The starting design is a helical minibinder of 93 residues, modelled with its first and fourth helices lying against an AsnC family transcriptional regulator from Actinomycetota.

Target sequence: MTGRLPPAPAEVPTWTFLSNHAHVLLCIAQDSEVRLAEIARRVGIGERAVHSIVTDLVNAGYVERNKQGRNNVYSVNLDRPLRHPLESDHKIAEIFRPLTKRAR

Starting binder sequence: SKKEIEEDIEEAARGTSRILNDVLKKVSPRVKEQGERTFEEILRFASGESTEAEAEAAAQAFAEANAKDPKAQAIINLFGNLLLVISTLKAMQ

Predicted complex (target, then binder):
């Protein structure tokens, strides 16, 4: 009996594709003033893709984006739940908090 | 310090283990066994007993074997995220 569930509204990603969202989040967590071009270089994707991912993270409540002068300044909210329904009782902090301790 | 980095890696692994254990209760015995073996390989990488390439190969093999199982996708994501966290922390050592 293979379980066939309805597709979630968010696609169930391969770990490779989810890795880009996680990687962008980590770049932001490590440097709250990071530029999108630097994120693009570190993650290995185009700036338009980074912008789309940052927008996804903002809309889901993982990231707040504010302007201070010419620059964006970000904050990361680790108290948000994971997105997969089987994991949604857990917060992303359980995986990612150790990395944010190293951000300065 | 290297000791603080190692403690952070262990913390991330413990957090992942808590989530993984909850998900493993809800998947088939085959997926559970495969997931447990894959997690053990990732822990060996975390402790320096295996390489990143070996842990990535194990995670990839799990993903390929279970690509069409929506419940297993949660586990695939956990492995990818944990590998990213471990490799990032090790690069700081």
């Amino acid at each position: 009996m293979t379980g066939r569930l309805p597709p979630a509204p968010a696609e169930v990603p391969t770990w490779t594709f989810l890795s880009n969202h996680a990687h962008v989040l980590l770049c932001i967590a490590q440097d709250s003033e990071v530029r999108l071009a630097e994120i693009a270089r570190r993650v290995g994707i185009g700036e338009r893709a980074v912008h789309s991912i940052v927008t996804d993270l903002v809309n889901a409540g993982y990231v707040e984006r504010n302007k201070q002068g010419r620059n964006n300044v970000y904050s990361v909210n680790l108290d948000r739940p994971l997105r997969h329904p089987l994991e949604s009782d857990h917060k992303i902090a359980e995986i990612f908090r150790p990395l944010t301790k190293r951000a300065r | 310090s290297k000791k603080e980095i190692e403690e952070d890696i262990e913390e991330a692994a413990r957090g992942t283990s808590r989530i993984l254990n909850d998900v493993l209760k809800k998947v088939s015995p085959r997926v559970k066994e495969q997931g447990e073996r894959t997690f053990e390989e990732i822990l060996r990488f975390a402790s320096g007993e295996s390489t990143e390439a070996e842990a990535e190969a194990a995670a990839q093999a799990f993903a390929e074997a279970n690509a069409k199982d929506p419940k297993a996708q949660a586990i695939i994501n956990l492995f990818g995220n944990l590998l990213l966290v471990i490799s990032t922390l090790k690069a700081m050592q």

Every structure here is a prediction, and every effect on binding is computed from those models rather than measured.

On binder helix 1, E4, D8 and E11 form salt bridges with the target's K101 or R102, and R18 pairs with target E94. Further along, I19 nestles among target L82, E87, H90, E94 and I95. On binder helix 4, A74 sits against target H84 and E87, N81 meets target F96, and L84 lies on target H23 and L26. The binder's V85, T88 and L89 gather around target L99.

The first mutant, E56R, is computed to be neutral. The glutamate, on binder helix 3, has no stable contact with the target, and the arginine only grazes target W15. So light a touch seems to add little, and the starting design remains the running best.

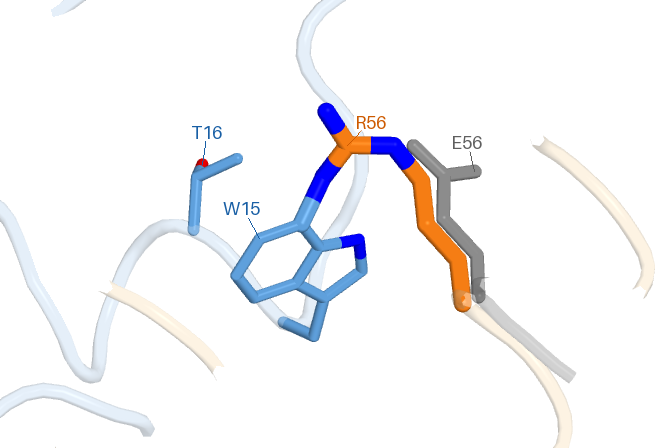
E56R is shown with the old side chain in gray, the new one in orange, and target W15 and T16 in blue. These views use one predicted model apiece and draw its polar contacts as dashes; only those that persist from model to model count as bonds in the text.

I75H is computed to be unfavorable. The isoleucine on helix 4 only brushes target E87, yet with histidine the binder cannot be placed reliably on the target. That faint contact does not explain the loss, although a polar ring might disturb the binder's own packing.

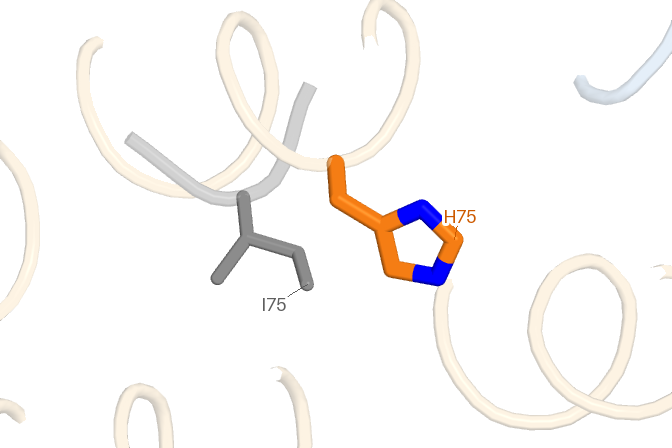
Binder change I75H is shown, with no target residue near enough to draw.

For A74F, the computed effect is strongly unfavorable. The alanine's methyl group fits against target H84 and E87, whereas the phenylalanine mutant yields no trustworthy model of the complex. Helix 4 probably runs too close to this target loop to admit an aromatic ring.

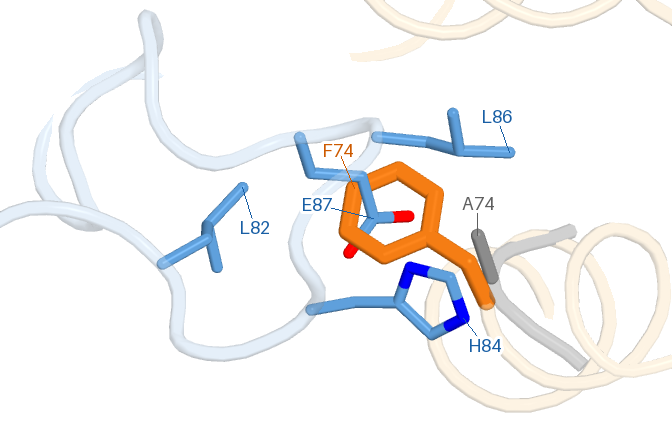
The A74F mutant is laid onto the earlier design's pose, beside target L82, H84, L86 and E87.

E54T makes no appreciable computed difference and is not kept. Neither glutamate nor threonine at this helix 3 position keeps a contact with the target, so removing the charge has no evident interaction to disturb.

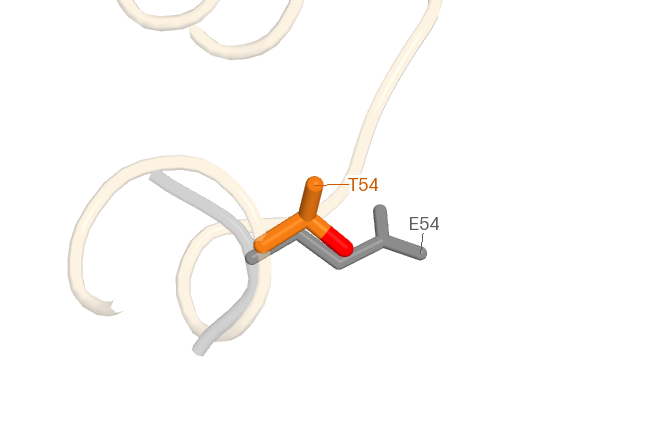
Binder change E54T appears without target residues, as none lies close by.

E11F is computed to be favorable and becomes the running best. The glutamate on helix 1 touches target P98 and forms a salt bridge with target K101. Phenylalanine gives up that bridge but keeps P98 and also rests against target E94 and R97. Elsewhere, binder E4 loses its salt bridge to target R102. A proline ring and the carbon stems of charged side chains can offer a useful nonpolar surface, and covering it plausibly outweighs ion pairs that compete with water.

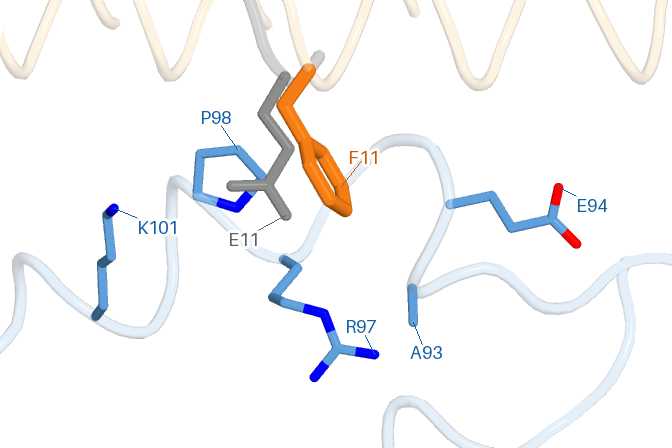
E11F is shown among target A93, E94, R97, P98 and K101.

D8E, made on this new background, is computed to be strongly unfavorable. The aspartate on helix 1 lies against target P98 and pairs with target K101 and R102. With glutamate, the prediction settles on no dependable arrangement. The charge is unchanged, so the extra methylene may misplace the carboxylate, though there is no reliable structure to confirm this.

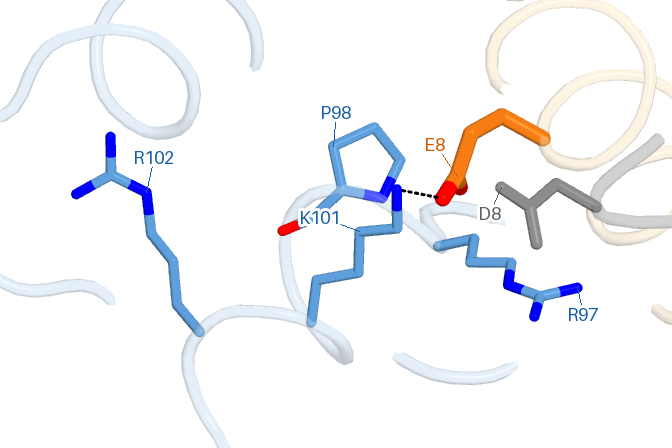
D8E is shown with target R97, P98, K101 and R102.

The computation finds T88M favorable, and the change joins E11F in the running best. Threonine on helix 4 touches target L26 and L99 in this background, and methionine keeps both while reaching target H23. Binder M92 also gains contact with target L99, while binder A59 and L83 lose theirs with target F17. A longer, flexible, nonpolar side chain probably fills the space by the target's leucines better than a short one bearing a hydroxyl.

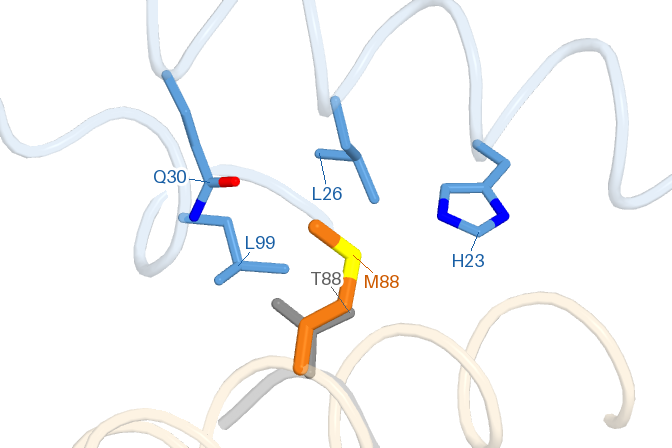
T88M is shown beside target H23, L26, Q30 and L99.

L24A is computed to be favorable too, and is carried forward with E11F+T88M. Neither leucine nor alanine at this helix 1 position has a lasting contact with the target, and elsewhere binder L78 eases away from target E87. The contacts do not account for the gain. A small adjustment in how the binder's helices sit together is one possibility.

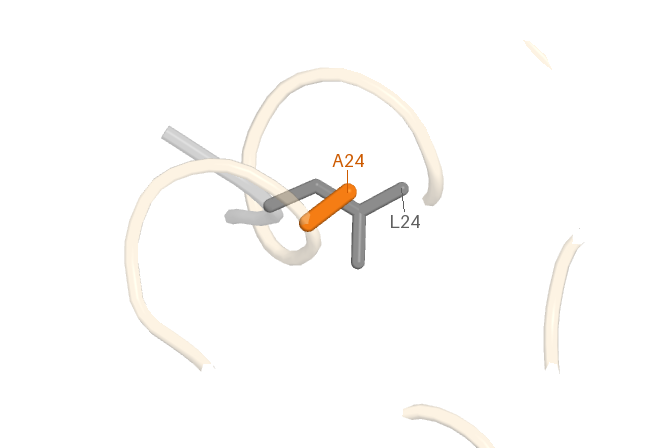
Binder change L24A is shown, with the target too distant to draw.

With L78N, the computed result is strongly unfavorable. The leucine on helix 4 now only skims target E87 and I95, and asparagine makes a hydrogen bond to that same E87. A new hydrogen bond need not be a net gain: the amide may pay to shed water in partly nonpolar surroundings, and asparagine supports a helix less well than leucine.

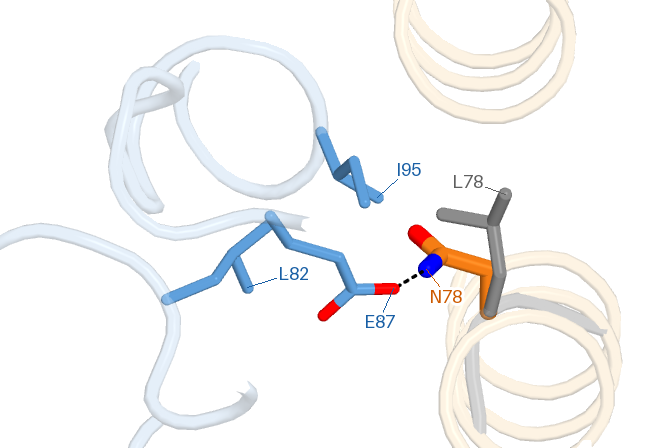
L78N is shown near target L82, E87 and I95, with the old binder laid onto the new pose.

E56R, tried again on the current running best, is once more computed to be neutral. This time the arginine rests properly against target W15, where the glutamate has no regular partner. The added contact brings no clear predicted benefit, and the change is left behind.

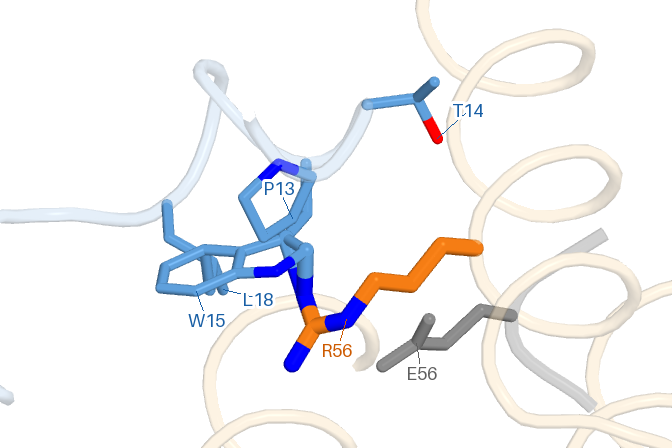
E56R is shown with target P13, T14, W15 and L18.

M92Q leaves the computed outcome about where it was. Near the end of helix 4, methionine lies against target L99 and R102, while glutamine makes only glancing contact with target Q30 and L99. Binder D8 also loses its salt bridge to target R102. This end of the helix appears to tolerate a polar residue of similar length, but the running best keeps methionine.

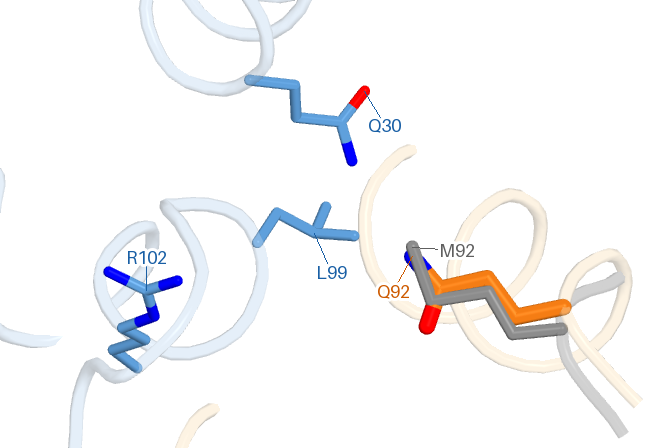
M92Q is shown next to target Q30, L99 and R102.

F11E, which restores the starting residue, is computed to be unfavorable. The glutamate keeps target P98 and regains the bridge to target K101, but the ring's contacts with target E94 and R97 disappear. Binder E4 again pairs with target R102 and binder A12 meets target P98, while binder V85 loses target L99. The swap thus favors phenylalanine from both directions, which supports the idea that covering this surface is worth more than the salt bridges.

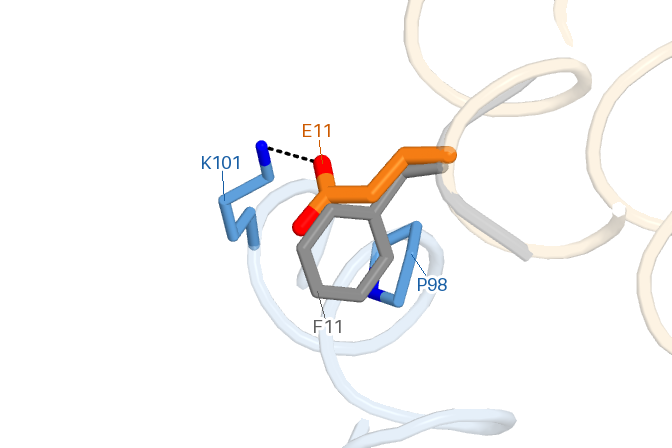
F11E is shown with target P98 and K101, the old binder being laid onto the new pose.

M88D is computed to be strongly unfavorable. Aspartate hydrogen-bonds to target Q30 but abandons the methionine's contacts with target L26 and L99. Binder M92 loses target L99 as well, although binder L78 returns to target E87. Setting a short, charged group beside leucines likely costs far more than the hydrogen bond repays.

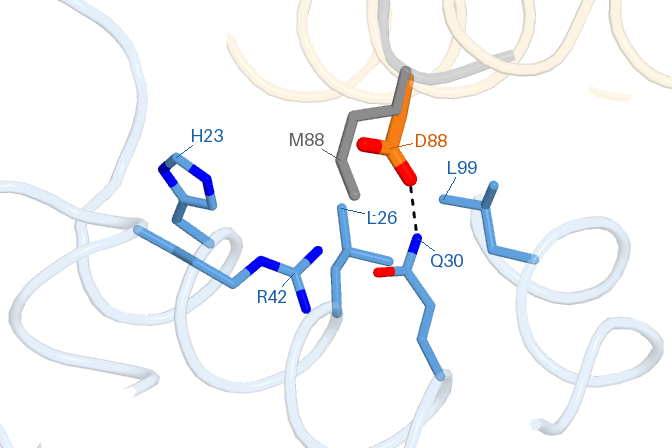
M88D is shown among target H23, L26, Q30, R42 and L99.

For L84M, the prediction is also heavily unfavorable. Leucine on helix 4 fits against target A22, H23 and L26, and methionine retains H23 and L26 but loses A22. Both side chains are nonpolar and similar in size, so the result suggests that this site depends on leucine's branched shape.

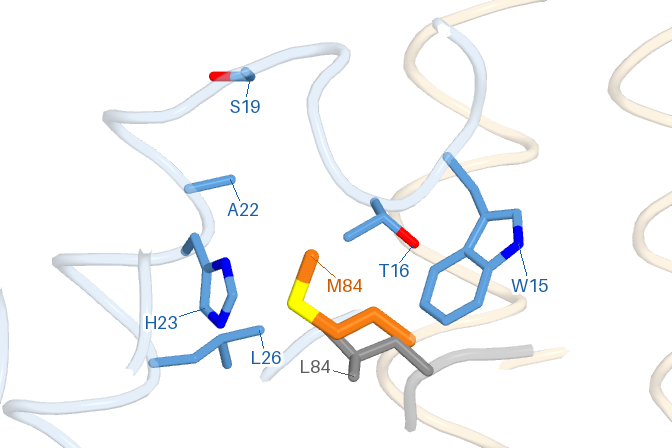
L84M is shown with target W15, T16, S19, A22, H23 and L26.

M88T, a return to the starting threonine, comes out strongly unfavorable in the computation. Both residues touch target L26 and L99, but with threonine, binder M92 no longer reaches target L99. That loss alone is unlikely to be the cause, since M92Q weakens the same contact with little effect. More probably methionine fills this site more completely, which would also fit its advantage over aspartate.

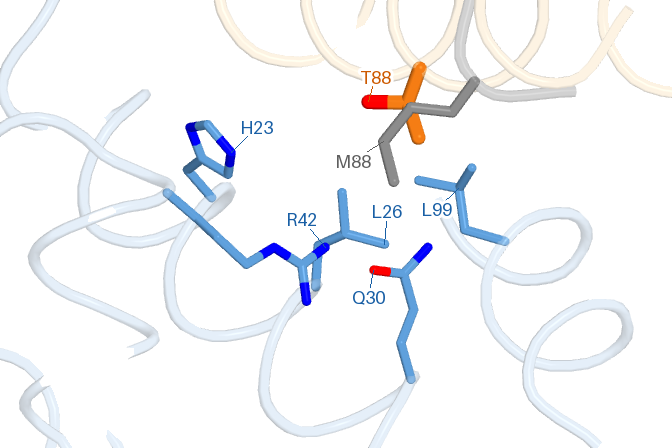
M88T is shown beside target H23, L26, Q30, R42 and L99.

N81L is computed to be unfavorable by a wide margin. The asparagine on helix 4 hydrogen-bonds to the backbone of target F17 and leans on target F96. Leucine cannot make that bond, and instead touches target F17, I92, I95 and F96. Other contacts shift too: binder A12 gains target I95 and binder Q73 and I76 gain target T16, while binder I19 loses target E87 and binder M92 loses target L99. The backbone bond may hold the helix in register in a way that broader nonpolar contact cannot replace.

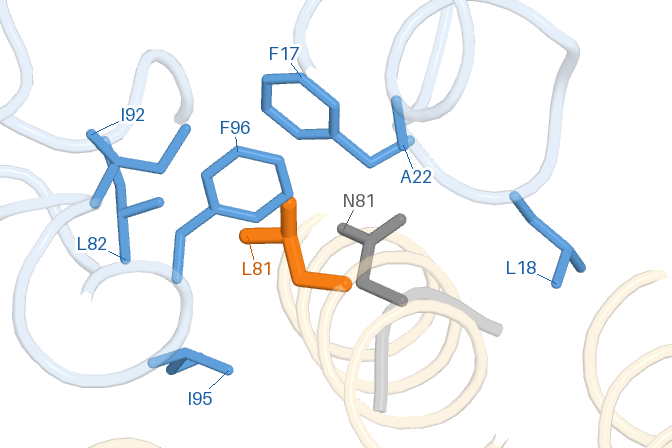
N81L is shown among target F17, L18, A22, L82, I92, I95 and F96.

The best design overall is E11F+L24A+T88M. It is computed to be far more favorable than the start, and its interface is predicted with confidence.

Final binder sequence: SKKEIEEDIEFAARGTSRILNDVAKKVSPRVKEQGERTFEEILRFASGESTEAEAEAAAQAFAEANAKDPKAQAIINLFGNLLLVISMLKAMQ

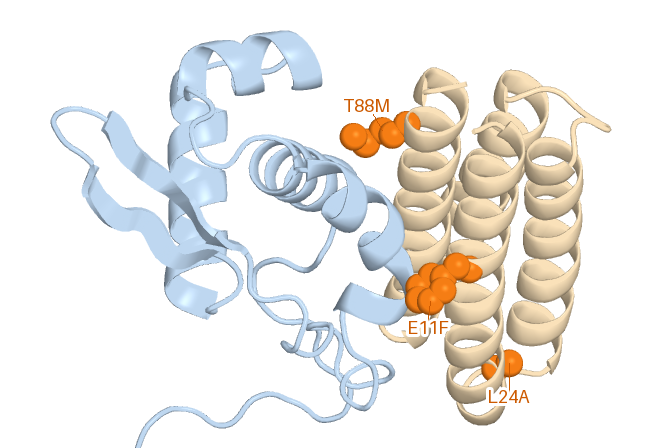
The whole final complex is shown with the target in pale blue, the binder in pale orange, and the side chains changed by E11F+L24A+T88M as orange spheres.

Against this target, the predictions favor a binder whose interface is carried by helices 1 and 4. On helix 1, they prefer an aromatic ring to glutamate at position 11, covering target E94, R97 and P98, and a short aspartate at position 8 beside target P98 and R102. Binder R18 pairs with target E94, I19 sits among target L82, E87, H90 and I95, and D22 hydrogen-bonds to target H90, though no mutant tests these positions. Away from the target, alanine is preferred to leucine at position 24 for reasons that remain unclear.

On helix 4, the predictions favor a small alanine at 74 against the target loop, nonpolar isoleucine and leucine at 75 and 78, and an asparagine at 81 that can bond to the backbone of target F17. They also favor a branched leucine at 84 reaching target A22, and a long, nonpolar methionine at 88 against target L26 and L99. Binder positions 54, 56 and 92 are indifferent to the changes tried. What the models advise against is bulk at 74, a longer acid at 8, polar replacements at 75 or 78, methionine at 84, short polar or charged residues at 88, and trading the hydrogen bond at 81 for nonpolar contact.